User: What is the starting design, and how does it sit on its target, an ASCH domain-containing protein from Azospirillum?

Target: MLDRKPLFVPLATSPYRWFESGTKTWELRRVGGQFQPKHLPAGRAATLSRGYSTPDRMRATVGRHVVGDHILDVLQAAGWKSVIPNATGPEEAIHLARQILGDKPGPFIGIEFKVSTCRGSADDLSA

Starting binder: NVSPEMRRRLRRYYGRVDERAARAQSLDREAEAMRVLNIYHEFFNAEPEDEESYAREQEESARALLAQ

Predicted structure:
């Protein structure tokens, strides 16, 4: 069992706010570095950060993940609205995801993050 | 390792792109900000020794962005 420091997940302002509001629950990245299945066991702590040098940070827990060779496969498995909630439909979400990740081949990974909310969470004891 | 100069240049560029996207309420601008951040993060968080050629490729992409 490895004791891992939290996964650091920097986000642009809009996706940070989408996670904060609960409308976004999945993040889409290219497989590599810290975003590889071996680093993403369910339950691993994560820090969602607005950029790199701001105080705006949220605690989250890694949930499920999905790997695919094509952006479309991962976006469909995660649910496009859970990734890009402001898109008007799946076609726009696919277009934007390709713009975000570029033209290089995969593999790609979708990662579910369960944002911690003390106000909306059950009154269970801290784990 | 990430070059301090490259890091500063990308942070400034990203900051401008993110600010414009937030004001414009344009999904194309938001996607651009997300792309720039992803390049910077992959470059910053590449593990030493594992992916030298991958890190070099990401640096070339970052330099191309700044050349625009």
């Amino acid at each position: 069992m490895l004791d891992r420091k939290p996964l650091f997940v920097p986000l642009a302002t809009s996706p940070y706010r989408w996670f904060e509001s609960g409308t976004k629950t999945w993040e889409l990245r290219r497989v590599g570095g810290q975003f590889q299945p071996k680093h993403l066991p369910a339950g691993r702590a994560a820090t969602l950060s607005r950029g790199y040098s701001t105080p705006d940070r949220m605690r989250a827990t890694v949930g499920r993940h999905v790997v695919g060779d094509h952006i479309l496969d991962v976006l469909q498995a995660a649910g496009w609205k859970s990734v890009i909630p402001n898109a008007t439909g799946p076609e726009e979400a696919i277009h934007l995801a390709r713009q975000i990740l570029g033209d290089k081949p995969g593999p790609f990974i979708g990662i579910e993050f369960k944002v911690s909310t003390c106000r909306g969470s059950a009154d269970d004891l801290s784990a | 390792n990430v070059s301090p100069e490259m890091r500063r240049r990308l942070r400034r560029y990203y900051g401008r792109v993110d600010e414009r996207a937030a004001r414009a309420q344009s999904l194309d601008r938001e996607a651009e900000a997300m792309r720039v951040l992803n390049i910077y993060h992959e470059f910053f968080n590449a593990e030493p020794e594992d992916e030298e050629s991958y890190a070099r490729e990401q640096e070339e992409s970052a330099r191309a962005l700044l050349a625009q």

Reply: It is a 68-residue helical minibinder with no well-defined placement on the target. All structures and binding changes here are computed predictions, not laboratory measurements. Each mutant carries substitutions in the binder and is compared with the incumbent, the best design so far.

User: Do leucine 27 to isoleucine, aspartate 28 to asparagine and alanine 31 to glutamine together reduce predicted affinity?

Reply: Yes, they are predicted to reduce it. All lie in the binder's second helix, but neither design docks convincingly, so no contact explains the decline.

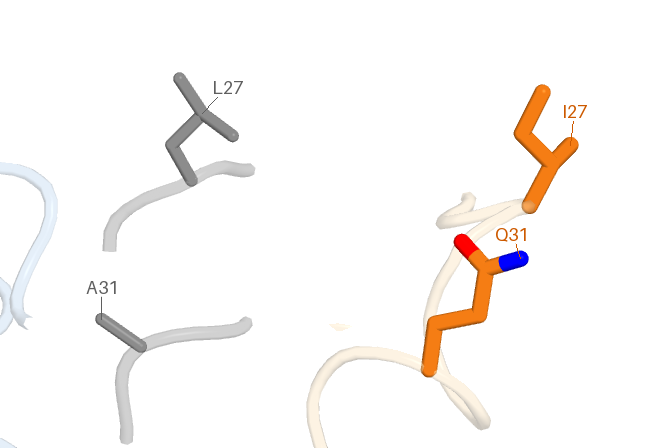
Leucine 27 to isoleucine and alanine 31 to glutamine, with old side chains gray and new ones orange; target residues, blue in these close-ups, are too distant to appear. Only one of the repeated predictions is pictured each time, with dashes for its possible hydrogen bonds; some don't hold up in repeat predictions, and the text doesn't count them.

User: Is glutamate 32 to asparagine a neutral change for binding?

Reply: No, it is predicted to be detrimental. It removes a charge from the second helix and introduces a poorer helix former, but the placement stays uncertain, and so does the cause.

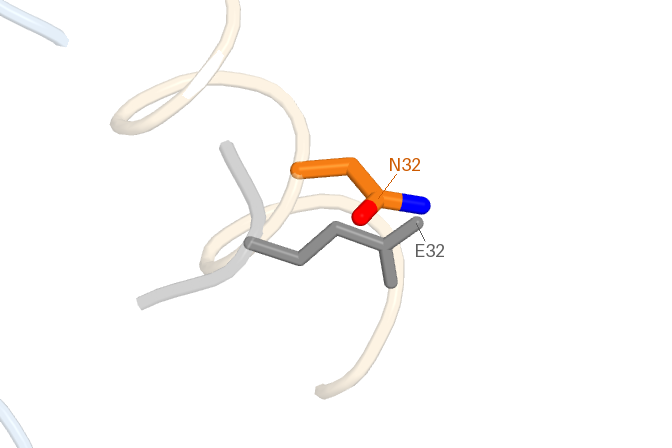
Glutamate 32 to asparagine, with no target residue near enough to draw.

User: Which way does binding move with aspartate 18 to serine?

Reply: Downward: modelled binding deteriorates. This first-helix position trades a carboxylate for a small hydroxyl, again with no reliable interface to inspect.

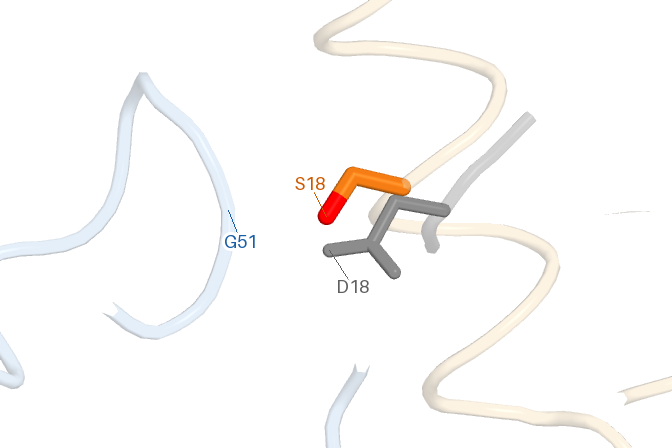
Aspartate 18 to serine, overlaid near target Gly51.

User: Should arginine 11 to lysine with aspartate 18 to tyrosine go into affinity maturation?

Reply: No; the pair seems to undermine predicted binding. The first helix keeps one positive charge and swaps an acid for an aromatic ring. The binder still has no settled position, and the two effects cannot be separated.

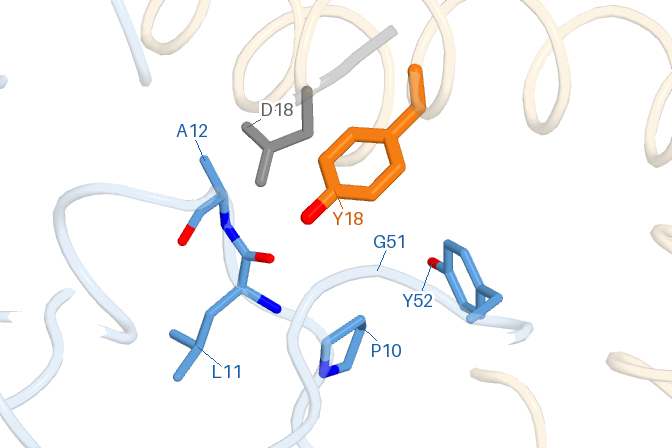
Aspartate 18 to tyrosine, overlaid near target Pro10, Leu11, Ala12, Gly51 and Tyr52.

User: Does asparagine 45 to glutamate reduce affinity?

Reply: Yes, in the prediction it does. The added charge at the end of the second helix leaves docking unresolved, so the starting design remains the incumbent.

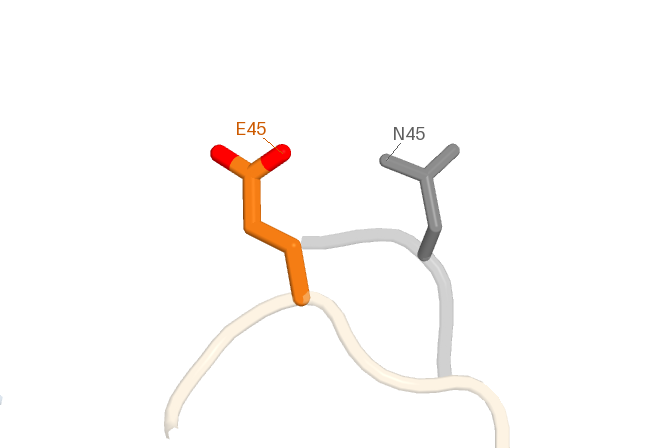
Asparagine 45 to glutamate, overlaid with no target residue in range.

User: Is glycine 15 to glutamate neutral?

Reply: No, it is predicted to be highly beneficial. The binder now takes a definite position, with Glu15 hydrogen bonding to target Ser53. Glutamate offers an acceptor that glycine lacks, and replacing flexible glycine may also steady the first helix. This mutant becomes the incumbent.

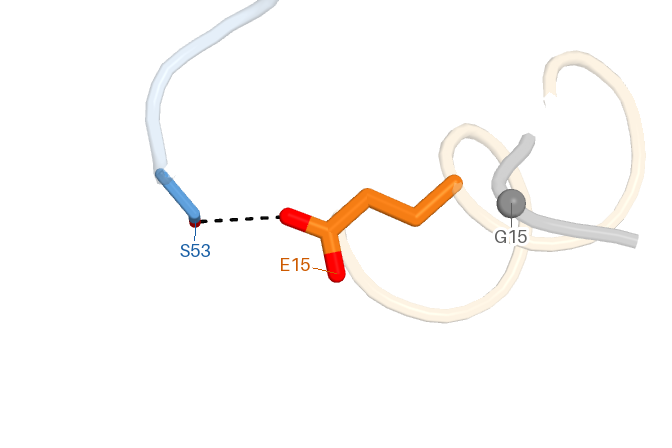
Glycine 15 to glutamate beside target Ser53.

User: Which direction does binding take with glutamate 30 to leucine plus glutamate 47 to alanine?

Reply: Upward: predicted binding improves, and both are carried forward. Binder Glu30 hydrogen bonds to target Ser14, whereas Leu30 gives up that bond and rests against both Ser14 and Trp18. A nonpolar side chain plausibly suits the tryptophan ring, though the credit cannot be divided. Loop residue 47 touches target Gly33 either way.

Elsewhere, binder Tyr14, Asp28 and Ala31 gain contacts with target Tyr52, His95 and Leu96, respectively. The Glu15 hydrogen bond drops out, as does some packing by binder Met34 and Leu37.

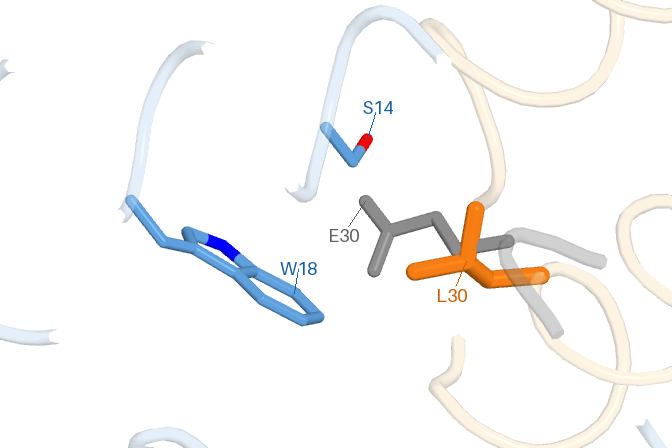
Glutamate 30 to leucine beside target Ser14 and Trp18.

User: Should leucine 27 to asparagine with alanine 31 to methionine go into maturation?

Reply: No; they seem to undermine modelled binding severely, and the binder loses its defined placement. In the incumbent, Leu27 lies against target Trp18, Asn86 and Leu96, while Ala31 nestles against target Leu96, Gln99 and Ile100. A polar amide may suit that largely nonpolar patch poorly, or methionine may overfill the space that alanine occupies.

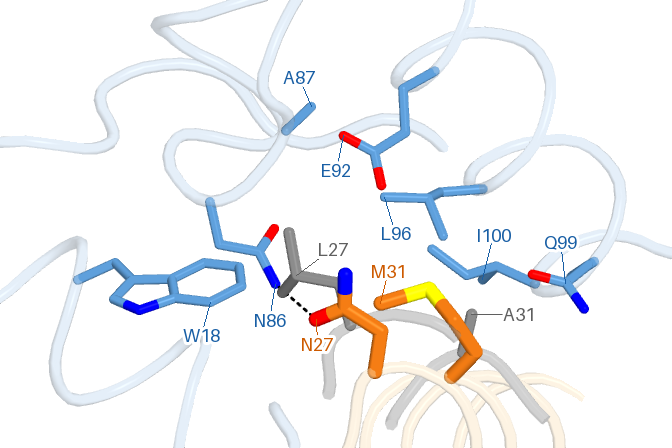
Leucine 27 to asparagine and alanine 31 to methionine among target Trp18, Asn86, Leu96, Gln99 and Ile100.

User: Does asparagine 1 to glycine reduce affinity?

Reply: No, it leaves predicted affinity about as it is. Neither residue at the binder's tip makes lasting contact with the target, and the incumbent stays.

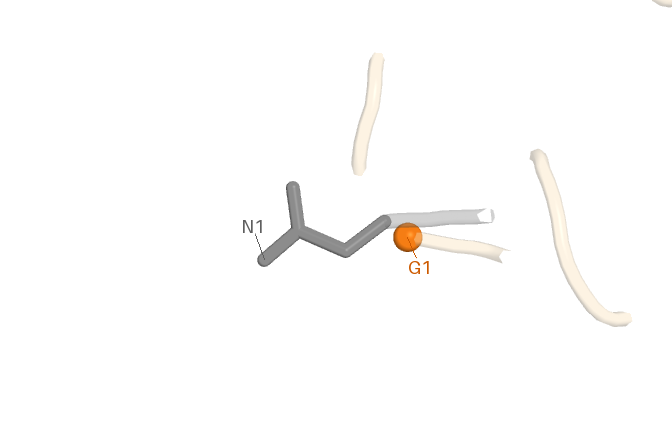
Asparagine 1 to glycine, with no target residue nearby.

User: Is tyrosine 14 to phenylalanine with arginine 35 to isoleucine a neutral change?

Reply: No, the prediction is detrimental. Binder Tyr14 touches target Gly51 and Tyr52, while Phe14, lacking the hydroxyl, touches Ala12 and Gly51. Binder Ile35 keeps arginine's contact with target Ile100 and adds Gln99. Other packing appears too, but binder Asp28 loses its bond to target His95, and binder Ala31 and His41 part from target Leu96 and Tyr52. Those losses may outweigh the gains.

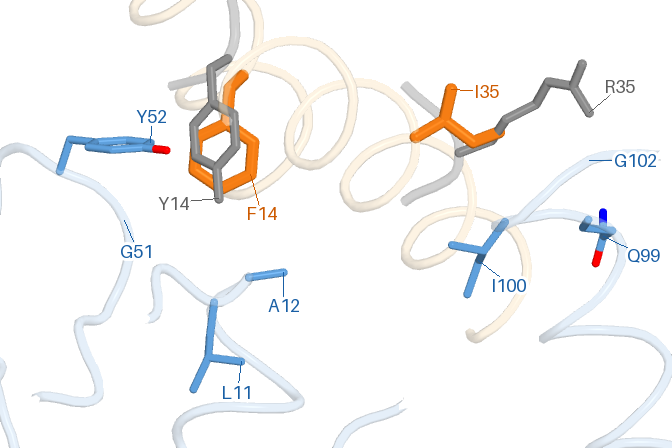
Tyrosine 14 to phenylalanine and arginine 35 to isoleucine near target Ala12, Gly51, Tyr52, Gln99 and Ile100.

User: For leucine 27 to phenylalanine plus leucine 30 to methionine, which way does binding go?

Reply: Downward: computed binding deteriorates sharply. Binder Phe27 keeps target Leu96 but exchanges Trp18 and Asn86 for Glu92, while Met30 has the same partners as leucine. Binder Tyr14 and Asp28 lose their holds on target Gly51, Tyr52 and His95, although the Glu15 bond returns and binder Leu37 gains packing. The larger ring may shift the whole binder, but methionine could contribute too.

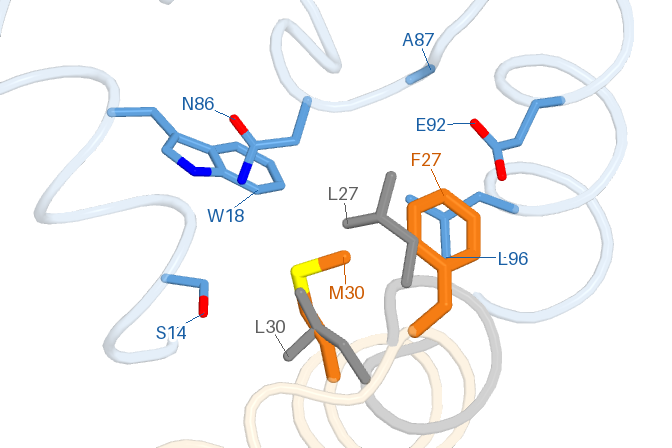
Leucine 27 to phenylalanine and leucine 30 to methionine near target Ser14, Trp18, Asn86, Glu92 and Leu96.

User: Should leucine 27 to proline, methionine 34 to leucine and serine 53 to glycine go into maturation?

Reply: Yes; together they seem to boost predicted binding, giving a new incumbent. Binder Pro27 retains only target Leu96, so leucine's contacts with Trp18 and Asn86 appear dispensable. Binder Leu34 covers target Pro15 and Ile100 as methionine does, and binder Arg35 gains target Gln99. The binder's residue 53, in its third helix, has no stable contact either way. Proline may stiffen the start of the second helix, or leucine may fit more snugly, but neither is tested alone.

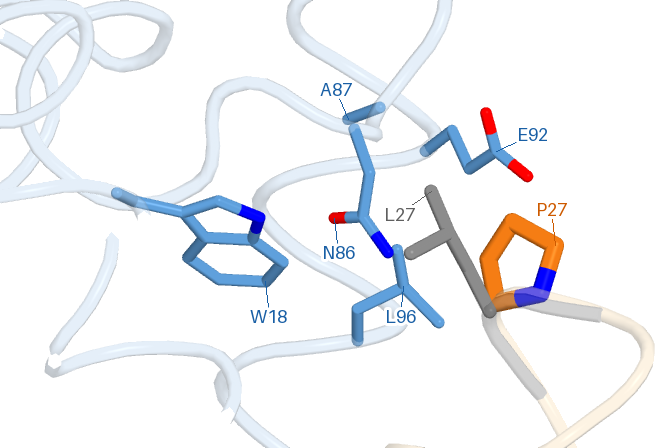
Leucine 27 to proline near target Trp18, Asn86, Glu92 and Leu96.

User: Does glutamate 51 to aspartate reduce affinity?

Reply: Yes, it is expected to. Neither acid, in the third helix, holds on to the target. Binder Arg35 loses target Gln99, while binder Asn45 reaches target Pro10 and binder Glu57 forms a salt bridge with target Arg30. These shifts do not readily explain the decline.

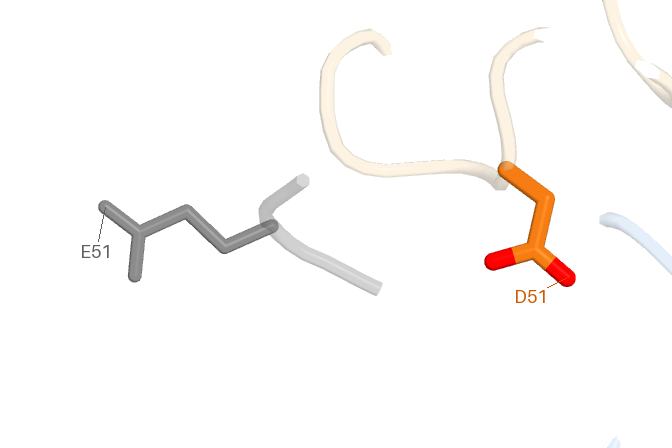
Glutamate 51 to aspartate, overlaid with no target residue in reach.

User: Is alanine 46 to phenylalanine neutral?

Reply: Yes, roughly neutral in the prediction, so the incumbent stays. In the binder's loop, Ala46 hydrogen bonds through its backbone to target Gln34, whereas Phe46 only grazes Gly33 and Gln34. New packing of binder Ala47 on target Gly33 and a salt bridge from binder Glu49 to target Lys38 may compensate.

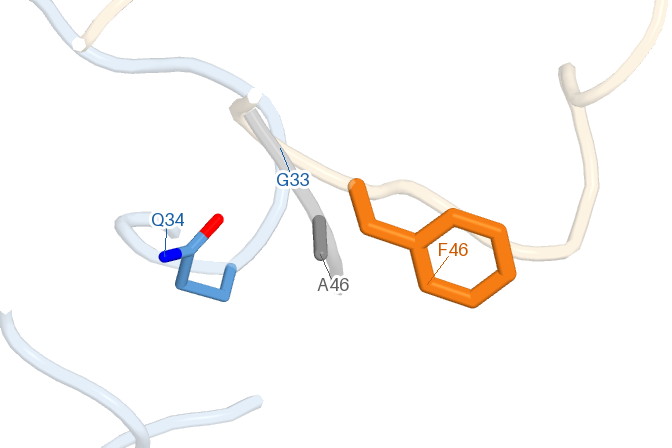
Alanine 46 to phenylalanine beside target Gly33 and Gln34.

User: Which way does binding move with aspartate 18 to glycine, alanine 46 to asparagine and proline 48 to valine?

Reply: Steeply downward in the model, with no dependable docking left. In the incumbent, Asp18 sits against target Ala12 and Thr13, hydrogen bonding to the threonine's side chain and backbone. Binder Ala46 bonds to target Gln34, and binder Pro48 touches target His39. Glycine cannot make aspartate's side-chain bonds, which makes it a likely but unproven cause.

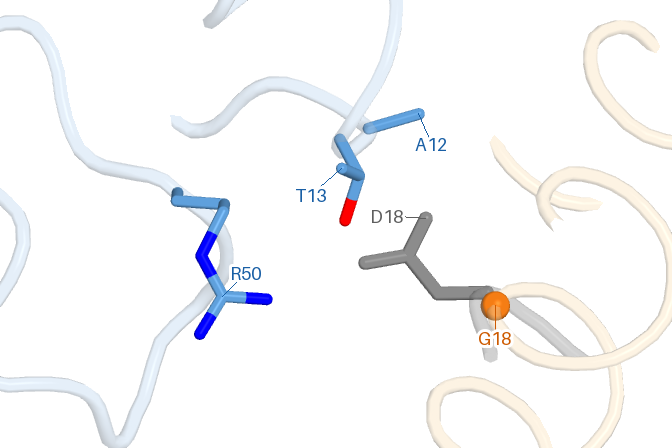
Aspartate 18 to glycine near target Ala12, Thr13 and Arg50.

User: Should aspartate 18 to proline, on its own, go into maturation?

Reply: No; it seems to undermine predicted binding badly, and the placement again becomes uncertain. Proline removes the carboxylate that grips target Thr13 and may also distort the first helix. Every mutant replacing Asp18 so far fares worse, which suggests a preference for aspartate, although the serine and tyrosine versions lack a defined interface for comparison.

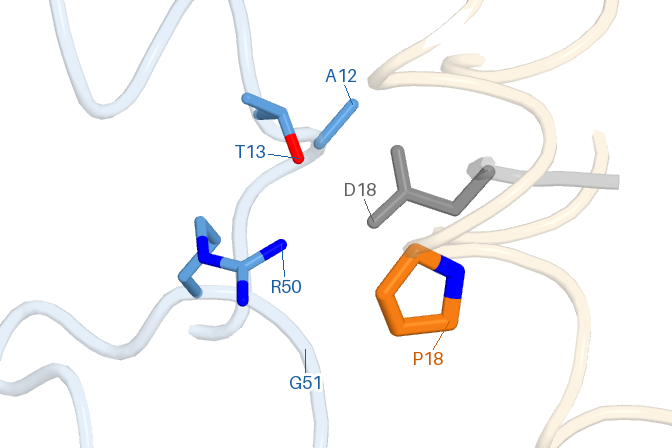
Aspartate 18 to proline near target Ala12, Thr13, Arg50 and Gly51.

User: Does histidine 41 to leucine reduce affinity?

Reply: Yes, it lowers the computed affinity. Binder His41, in the second helix, meets target Pro10, Leu11 and Tyr52, and leucine keeps only Pro10 and Tyr52. Binder Arg35 also loses target Gln99, which gains a backbone hydrogen bond from binder Asp28. A flat, polar ring may fit here better than a branched hydrocarbon.

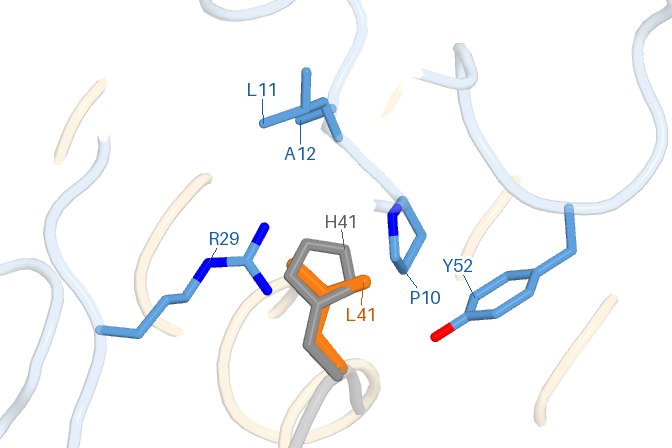
Histidine 41 to leucine among target Pro10, Leu11, Arg29 and Tyr52.

User: Is glutamate 51 to arginine neutral?

Reply: No, it is predicted to be beneficial, and this mutant becomes the incumbent. Like glutamate, Arg51 has no persistent target contact. Binder His41 trades target Leu11 for Arg29, and binder Tyr14 leaves target Gly51. Since aspartate fares worse and arginine better, charge balance or helix stability may matter, but the contacts offer no direct explanation.

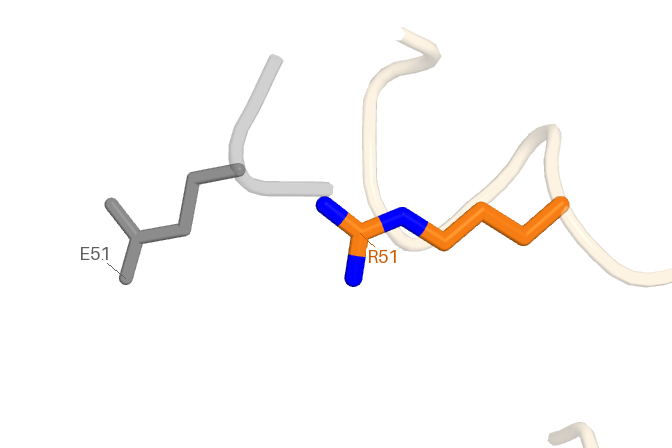
Glutamate 51 to arginine, overlaid with no target residue close by.

User: For leucine 34 to asparagine, what is the direction of any change?

Reply: Downward: predicted binding deteriorates greatly. Binder Leu34 bridges target Pro15 and Ile100, whereas Asn34 reaches only Ile100. Binder His41 also loses target Arg29, though it gains a hydrogen bond to target Tyr52. Methionine and leucine both span this nonpolar site, so the likely problem is a polar amide that covers it poorly.

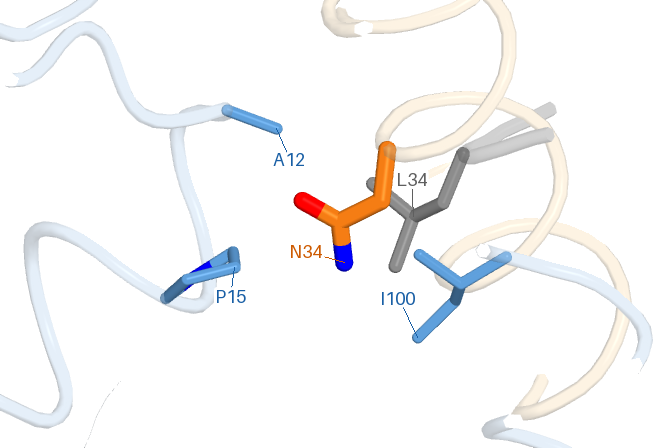
Leucine 34 to asparagine beside target Ala12, Pro15 and Ile100.

User: Which design comes out best overall?

Reply: The incumbent carrying Glu15, Pro27, Leu30, Leu34, Ala47, Arg51 and Gly53. It has a well-defined modelled interface and is predicted to bind far better than the start.

Final binder: NVSPEMRRRLRRYYERVDERAARAQSPDRLAEALRVLNIYHEFFNAAPEDREGYAREQEESARALLAQ

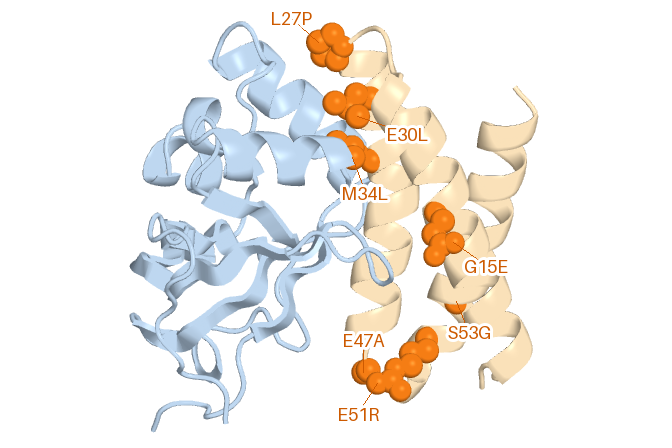
The final complex, with the target pale blue, the binder pale orange and side chains that differ from the start as orange spheres.

User: What does this target want from a binder?

Reply: The predictions favor a nonpolar face on the binder's second helix: compact Pro27 on target Leu96, Leu30 on Ser14 and Trp18, small Ala31 against Gln99 and Ile100, and Leu34 across Pro15 and Ile100. The evidence is clearest at position 34, since the others change only in combinations.

They also favor two acids on the first helix, Asp18 bonding to target Thr13 and Glu15 to target Ser53, a bond present in the final model. Binder Arg11, Tyr14, Tyr40 and His41 gather around target Tyr52, with histidine preferred to leucine at 41. Binder Asp28 bonds to target His95 despite the like charge of nearby Glu92. Binder Glu42 and Glu57 form salt bridges with target Arg30 and Lys104, though neither is tested by substitution. Away from the interface, arginine is favored over an acid at binder position 51.

In the binder, the predictions argue against glycine at 15, replacing Asp18 or placing a polar amide at 34, and more tentatively against added bulk at 27 or 31.